Client: How does my starting nanobody sit on its target, an 8-oxo-dGTP diphosphatase from a Planctomycetota bacterium?

Target: MSVIAVAVVVRHGCVLVGRRAENAPEAAGLDEFPGGKVEAGEAPASAAARECLEESGIAVRIDGLLHRASSVATHGPLEILFFAASALDDREEPLVPFAWIPITELAGRCFPPANARVVELLAQGRS

Nanobody: EVQLVESGGGVVQPGGSLRLSCVASRISISSNFMAWYRQTPGNQRDWLATIGPDGRTSYADSVKGRFTVSRDNAKNTVYLQMNSLRPEDTALYYCRDGSTGYWGQGTLVTVSS

Modelled complex:
């Protein structure tokens, strides 16, 4: 069982979103929130913050668990933990390929299926 | 005021080595993630390496095997050992406290014959 921790970072009506590489092994060209594998001995909330920093350059405070999803990956079952997060410096711009995307524009973007509930929650103003 | 101060930058020939230091003041970094980034003119800052409070490290593919991040909590300091330097490693190098978001001022590394 692998655990993935994901940061759902909201700032001024925008959410931090990146585009997966076109040559990615899964979900190529789809949008994603920053995140990655929780390492042995690492708290999942800490992993979400760490991965967000490494991938997008945005330092965050984790505000709490927002959603949990299950999936099956190439190497077995996968649990994905989505954390609500706030940027520590709301003037900071993310690293490519991440950008601040207006939540009102999420309907026109394609996310992996495991993200669907989070995208619905953001669109409804629930986080 | 919290400060992160990088040092150790300079001019070095290709194939050479440098060791960068990042000293924190007015905060303890012993429980924090610390990271190194670099920036070339006209480009965004690129993540290079992270070291956790438990000593766990991670590296960007571009520097893996050549750069080593380490920490000395007693000195409140993080290091970046850079070996086998290449001209494309020429950049301004920044230390960052990933748990608080603070940046250092940067130290310049120039790799040139």
């Amino acid at each position: 069982m692998s655990v993935i921790a994901v940061a759902v970072v909201v700032r001024h009506g925008c959410v931090l979103v990146g585009r997966r590489a076109e040559n990615a092994p899964e979900a190529a060209g789809l949008d994603e929130f920053p995140g990655g594998k929780v390492e042995a001995g690492e708290a999942p909330a800490s992993a979400a913050a760490r991965e967000c920093l490494e991938e997008s350059g945005i330092a965050v405070r984790i505000d709490g668990l927002l959603h949990r999803a299950s999936s099956v990956a190439t190497h077995g079952p996968l649990e994905i933990l989505f954390f609500a997060a706030s940027a520590l410096d709301d003037r900071e711009e993310p690293l490519v390929p991440f950008a601040w995307i207006p939540i009102t524009e999420l309907a026109g973007r394609c996310f992996p299926p495991a993200n669907a509930r989070v995208v619905e929650l953001l669109a409804q103003g629930r986080s | 005021e919290v400060q992160l101060v990088e040092s150790g930058g300079g001019v070095v020939q290709p194939g050479g080595s440098l060791r960068l230091s990042c000293v924190a003041s007015r905060i303890s970094i012993s429980s924090n993630f610390m990271a190194w980034y670099r920036q070339t003119p006209g480009n965004q800052r690129d993540w290079l390496a992270t070291i956790g409070p438990d000593g766990r490290t991670s590296y960007a593919d571009s520097v893996k095997g050549r750069f080593t991040v380490s920490r000395d909590n007693a000195k409140n300091t993080v290091y970046l050992q850079m070996n086998s330097l290449r001209p494309e490693d020429t950049a301004l190098y920044y230390c960052r406290d990933g748990s608080t978001g603070y940046w250092g001022q940067g130290t310049l590394v120039t790799v040139s014959s």

Consultant: All structures and binding outcomes here are computed predictions, not measurements. Numbering runs sequentially along each chain.

The nanobody lies against a target helix. Its CDR1 Phe33 rests on that helix's Ser46 and Arg50, while CDR2 Thr50 and Ser58 hydrogen-bond to target Glu54. CDR2 Arg56 reaches the target loop at Glu39 and Ala40. CDR3 Arg96 lies against target Leu53, hydrogen-bonds to the Gly57 backbone and forms a salt bridge with Glu92. Framework residues contribute too.

Client: I need a binder at least as good as this starting reference. Does Phe33Tyr+Asp54Gln clear that bar?

Consultant: Yes, it is predicted to surpass it. Tyr33 keeps a ring against target Arg50 and, although the Ser46 contact lapses, adds a hydrogen bond to Glu42. In CDR2, Gln54 grazes target Gly41, where aspartate had no steady partner. The new hydroxyl may help, but neither mutation is isolated. Both enter the reference.

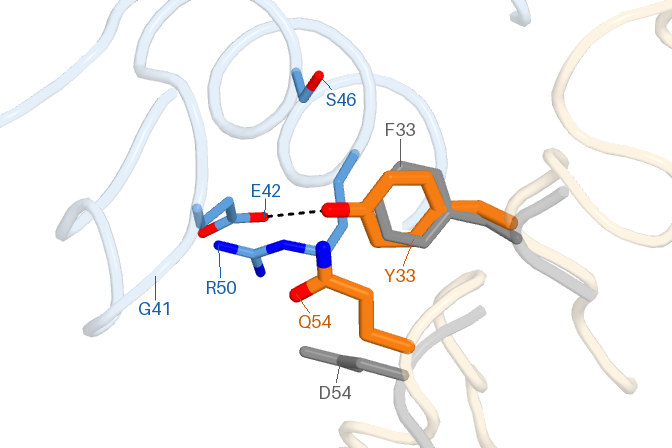
Phe33Tyr+Asp54Gln near target Gly41, Glu42, Ser46 and Arg50, with old side chains gray, new ones orange and target residues blue. Each close-up shows one of several predicted models, with close polar atoms joined by dashes; the text counts only contacts that most of the models share.

Client: Does Ala35Thr+Arg96Leu gain or lose affinity?

Consultant: It loses much of its predicted affinity, and with no reliable pose, explanations are inferences from the reference. CDR1 Ala35 only brushes target Leu53. Leucine cannot reproduce Arg96's bonds to target Gly57 and Glu92, a plausible cause.

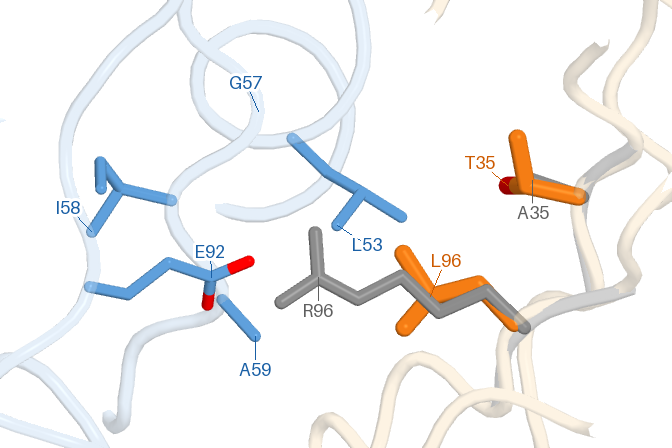
Ala35Thr+Arg96Leu overlaid on the reference pose, near target Leu53, Gly57 and Glu92.

Client: Does Tyr33Gly+Gly98Glu lose affinity?

Consultant: Yes, predicted affinity falls sharply, leaving no dependable pose. Glycine removes the ring and hydroxyl serving target Arg50 and Glu42. Glutamate puts charge where CDR3 Gly98 skims the nonpolar target residues Leu53, Ala59 and Leu88. Either could hurt.

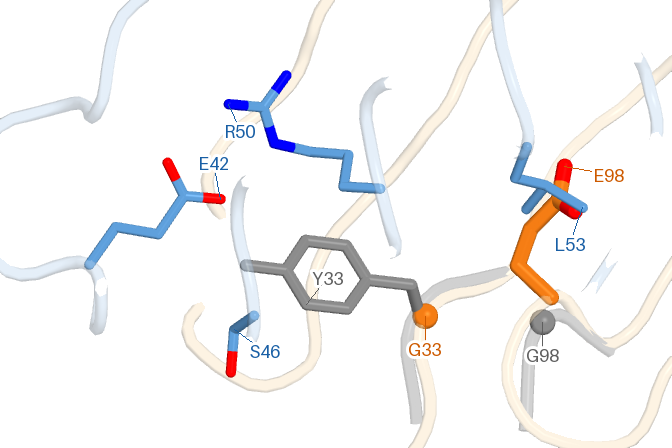
Tyr33Gly+Gly98Glu overlaid on the reference pose, near target Glu42, Arg50 and Leu53.

Client: For Tyr33Glu+Gly101Arg, which way does binding move?

Consultant: Steeply downward in the prediction, with placement uncertain. Glu33 would face target Glu42 with like charge, while arginine may not fit where CDR3 Gly101 lightly touches target Ala59 and Leu88.

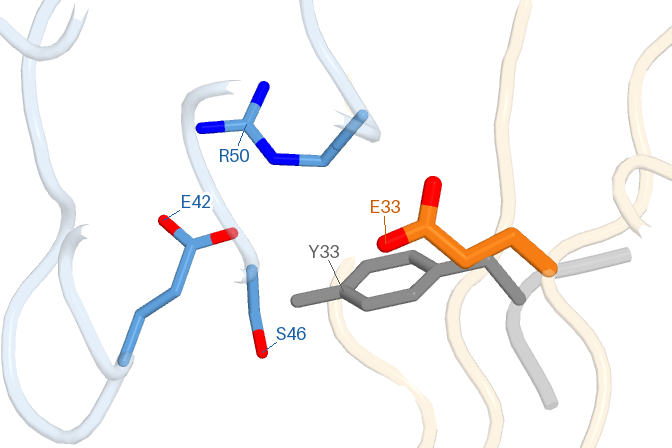
Tyr33Glu with target Glu42, Ser46 and Arg50.

Client: Does Thr50Ile+Arg56Gln at least match the reference?

Consultant: No, it is predicted to fall far short and finds no convincing pose. Isoleucine lacks the hydroxyl that Thr50 offers target Glu54, and glutamine cannot keep the salt bridge Arg56 makes with target Glu39 in this reference. Their effects cannot be separated.

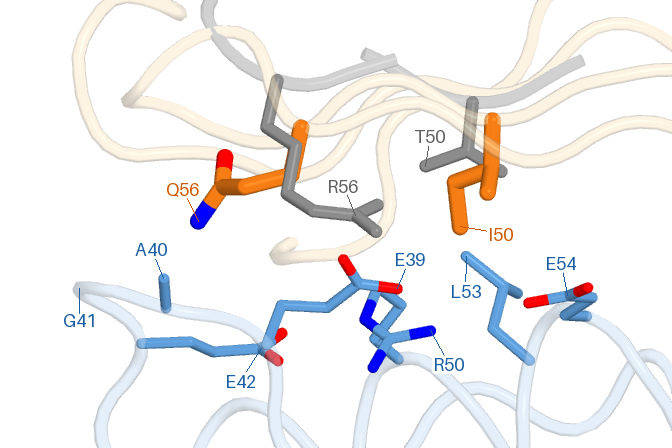
Thr50Ile+Arg56Gln with target Glu39, Arg50 and Glu54.

Client: Tell me whether Tyr33Ile+Gly98Ile gains or loses affinity.

Consultant: A large loss is predicted, without a trustworthy pose. Isoleucine cannot replace Tyr33's hydrogen bond to target Glu42. At binder position 98, it suits the greasy surroundings chemically, but its branched shape may crowd target Leu53.

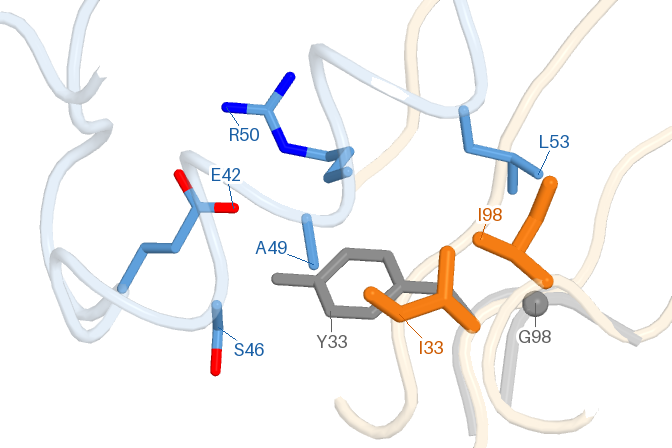
Tyr33Ile+Gly98Ile overlaid on the reference pose, near target Glu42, Arg50 and Leu53.

Client: Is affinity lost with Tyr33Ala+Arg56Ile?

Consultant: Yes, heavily, according to the model, which cannot place it securely. Alanine is probably too short to cover target Arg50 as Tyr33 does, and Ile56 gives up the charge pairing with target Glu39. Either may contribute.

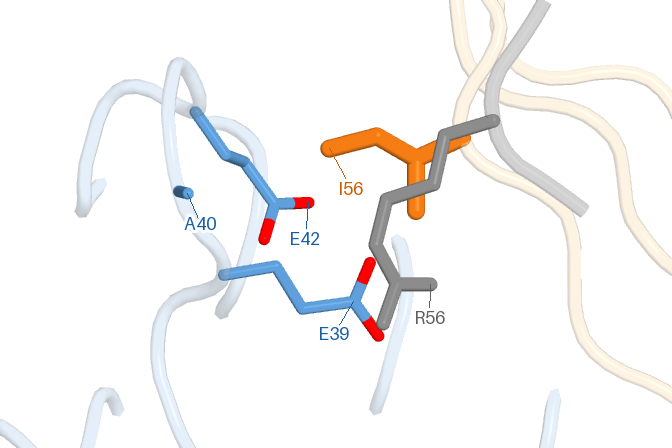
Arg56Ile with target Glu39, Ala40 and Glu42.

Client: Indicate the direction of any binding change for Ser58Arg+Gly101Ala.

Consultant: Upward: predicted binding improves greatly. Ser58 offered one hydrogen bond to target Glu54, whereas Arg58 forms salt bridges with Glu39, Glu51 and Glu54. It also lies against target Arg50, a like charge that those acids probably offset. Ala101 settles against target Asp89, and Tyr33 regains target Ser46. The charge pairing is an attractive explanation, though the mutations arrive together. Both join the reference.

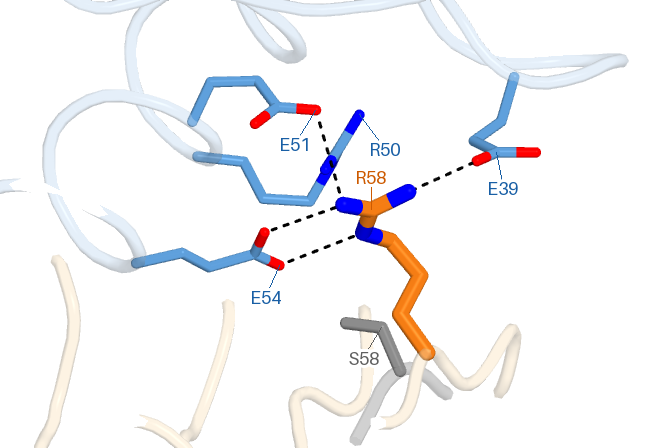
Ser58Arg with target Glu39, Arg50, Glu51 and Glu54.

Client: Does Tyr33Lys+Ser99Arg meet the bar this reference sets?

Consultant: No, the prediction puts it far below, with no settled pose. Lysine might pair with target Glu42, but it replaces the ring on target Arg50 with a like charge. Arginine also adds bulk where CDR3 Ser99 just reaches target Leu88.

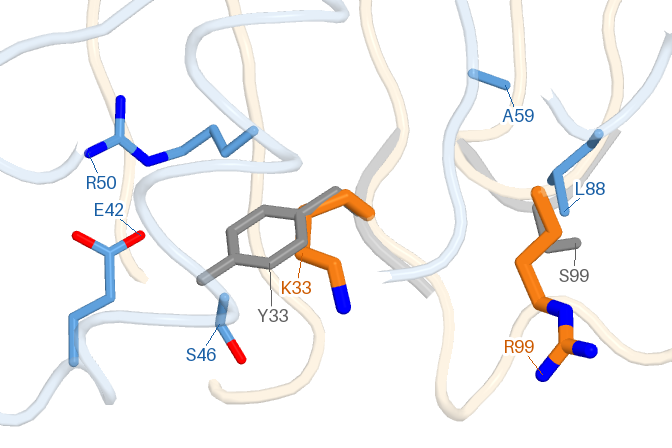
Tyr33Lys+Ser99Arg overlaid on the reference pose, near target Glu42, Arg50 and Leu88.

Client: Is Ala101His a gain or a loss?

Consultant: A large predicted loss, with no credible pose. This mutation stands alone, so the effect is its own. Alanine's methyl fits against target Asp89, and a histidine ring probably needs more room.

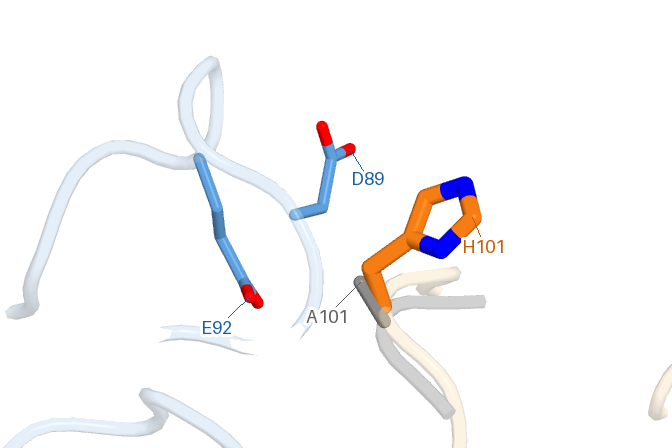
Ala101His with target Asp89 and Glu92.

Client: Does Arg56Asp+Arg96Ser give up affinity?

Consultant: Yes, a great deal in the model, and its position becomes unclear. Asp56 would put an acid beside target Glu39. Ser96 is too short and uncharged to replace arginine's links to target Gly57 and Glu92. Both changes remove positive charge facing an acidic surface.

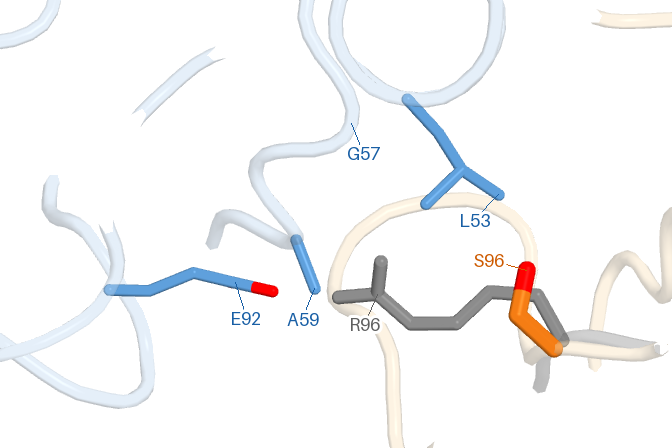
Arg96Ser overlaid on the reference pose, near target Leu53, Gly57 and Glu92.

Client: In which direction does Gly98Pro shift binding?

Consultant: Far downward, as computed, without a reliable pose. Gly98 touches target Leu53, Ala59 and Leu88 only faintly, so lost contacts hardly explain it. CDR3 may need glycine's small size or its backbone freedom, and proline removes both.

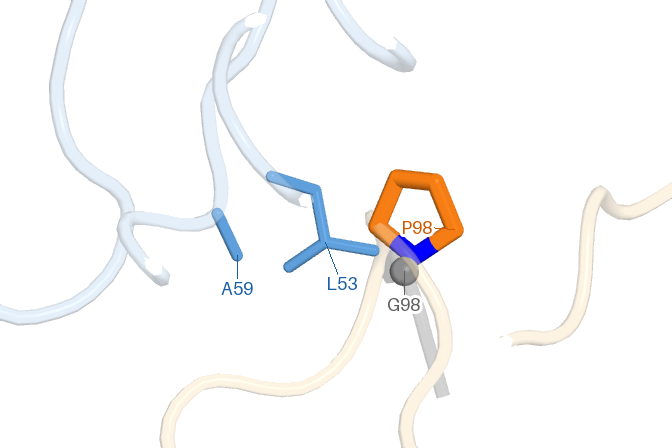
Gly98Pro with target Leu53 and Ala59.

Client: Is Thr50Tyr+Thr100Val at least as good as the reference?

Consultant: No, it is expected to bind far worse, and no clear pose emerges. Thr50 nestles against target Arg50 and Glu54, and tyrosine would carry its hydroxyl much farther out, perhaps overshooting Glu54. CDR3 Thr100 only skims target Ala59 and Leu88, so contacts say little about valine.

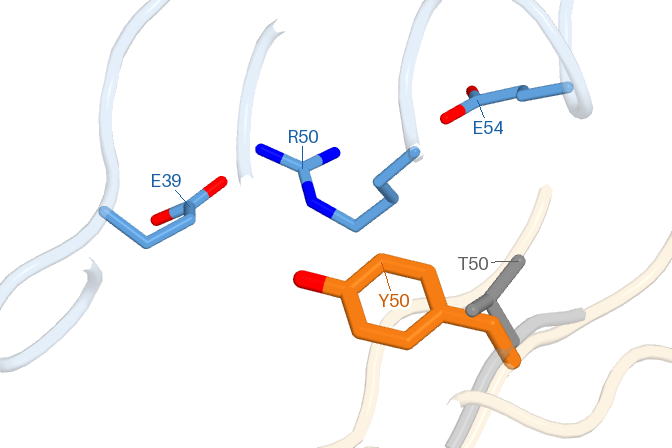
Thr50Tyr with target Glu39, Arg50 and Glu54.

Client: Does Ser99His+Ala101Phe gain affinity or lose it?

Consultant: Predicted affinity drops steeply, and the pose is doubtful. Rings replace small binder side chains beside target Leu88 and Asp89. Phe101 may crowd the site as His101 appears to, though His99 could contribute.

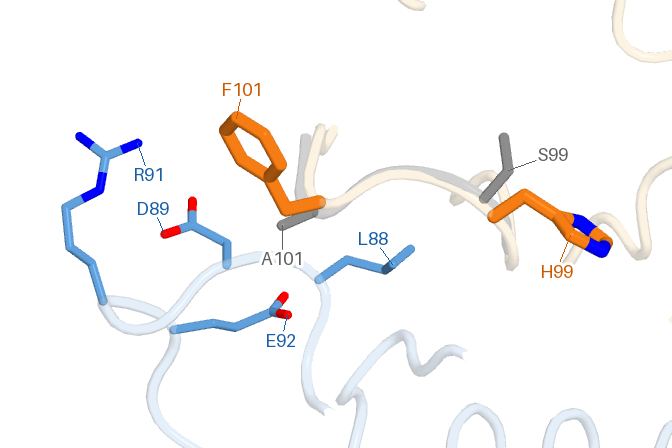
Ser99His+Ala101Phe with target Leu88, Asp89, Arg91 and Glu92.

Client: Does Arg56Lys+Gly98Tyr cost affinity?

Consultant: Yes, the modelled cost is large, with no firm placement. Lysine keeps the positive charge near target Glu39 but may miss Arg56's hydrogen bond to the target's Ala40 backbone. Tyrosine in place of Gly98 is the more drastic change and could collide with the helix around target Leu53.

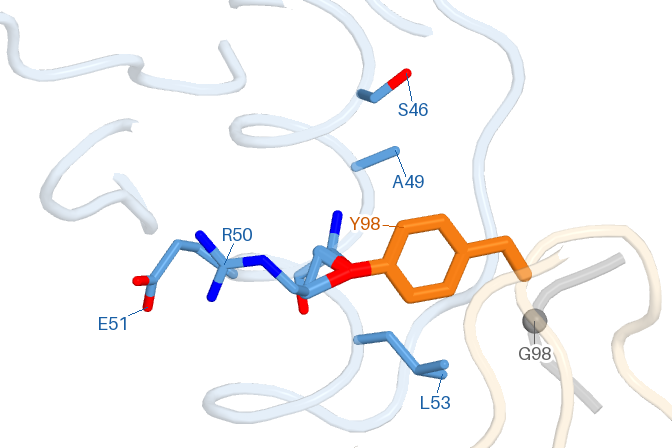
Gly98Tyr with target Ser46, Ala49, Arg50, Glu51 and Leu53.

Client: Which way does binding go with Arg58Phe?

Consultant: Sharply downward in the prediction, which offers no secure pose. Phenylalanine might lie against target Arg50, but it cannot form salt bridges with Glu39, Glu51 and Glu54. This single mutation supports the importance of Arg58's charge.

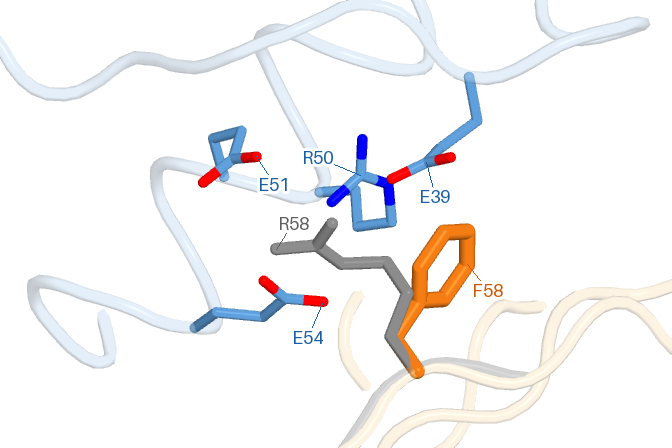
Arg58Phe overlaid on the reference pose, near target Glu39, Arg50, Glu51 and Glu54.

Client: Does Arg56Leu clear the reference's bar?

Consultant: Yes, it is predicted to surpass it. Leucine gives up the hydrogen bond to the target's Ala40 backbone but keeps contact with Glu39 and adds Arg50, while Tyr33 now also rests against target Glu42. With Arg58 already pairing with target Glu39, a neutral side chain against these residues' hydrocarbon stems may serve better than another cation. Earlier replacements here all came with a second mutation, so they do not show that arginine is required. Leu56 enters the reference.

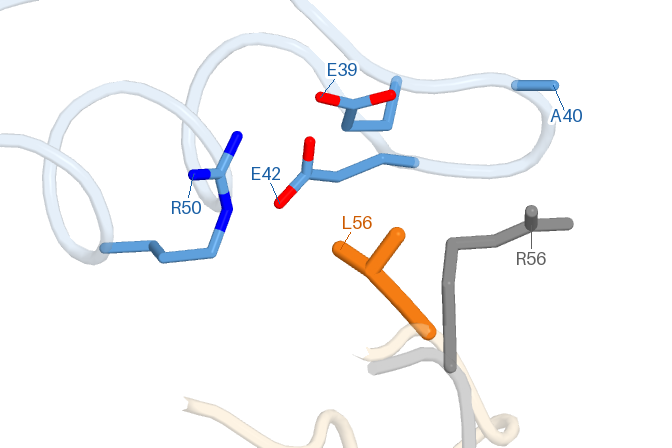
Arg56Leu with target Glu39, Ala40, Glu42 and Arg50.

Client: Does Thr50Trp gain or lose affinity?

Consultant: The model predicts a large loss and gives no dependable pose. Tryptophan removes the hydroxyl bonded to target Glu54 and probably overfills the space beside target Arg50. The isoleucine and tyrosine variants also fit a need for a small polar residue here.

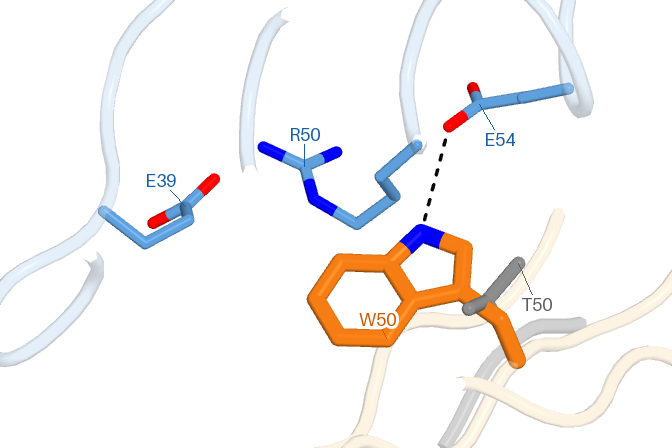
Thr50Trp with target Glu39, Arg50 and Glu54.

Client: Which design comes out best overall?

Consultant: The one carrying Phe33Tyr+Asp54Gln+Arg56Leu+Ser58Arg+Gly101Ala. It is predicted to bind far better than the start, with a confidently modelled interface.

Final sequence: EVQLVESGGGVVQPGGSLRLSCVASRISISSNYMAWYRQTPGNQRDWLATIGPQGLTRYADSVKGRFTVSRDNAKNTVYLQMNSLRPEDTALYYCRDGSTAYWGQGTLVTVSS

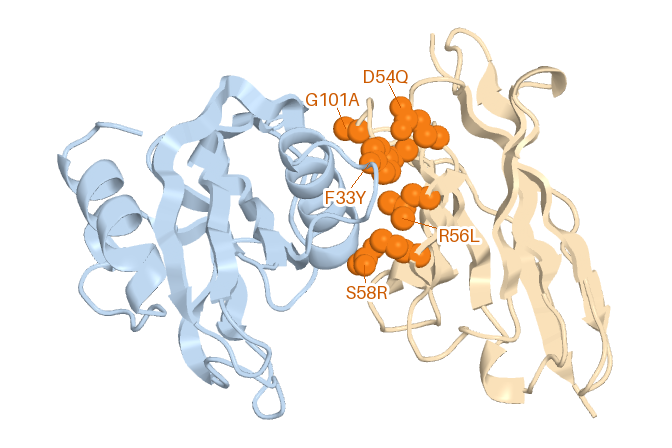
The final complex, with target pale blue, binder pale orange and side chains differing from the start as orange spheres.

Client: What does this target want from a binder?

Consultant: The predictions favor arginines at its acidic patches: binder Arg58 among target Glu39, Glu51 and Glu54, and binder Arg96 at target Glu92. Around target Arg50, they favor tyrosine at binder position 33, bonding to target Glu42, leucine at 56, and a small hydroxyl-bearing threonine at 50, bonding to target Glu54. The evidence for Tyr33 and Arg96 comes only from paired mutations.

The framework contacts persist, though no variant probes them. Binder Tyr37 hydrogen-bonds to the target's Leu53 backbone, Gln44 to its Val96 backbone and Trp103 to its Glu92, while binder Trp47 rests on target Glu54.

In CDR3, the predictions favor staying small, with Gly98 and Ala101. They disfavor proline at binder position 98, bulky rings at 50 or 101, and swapping Arg58 for an uncharged ring. A position that makes only light contact may still have no room to spare.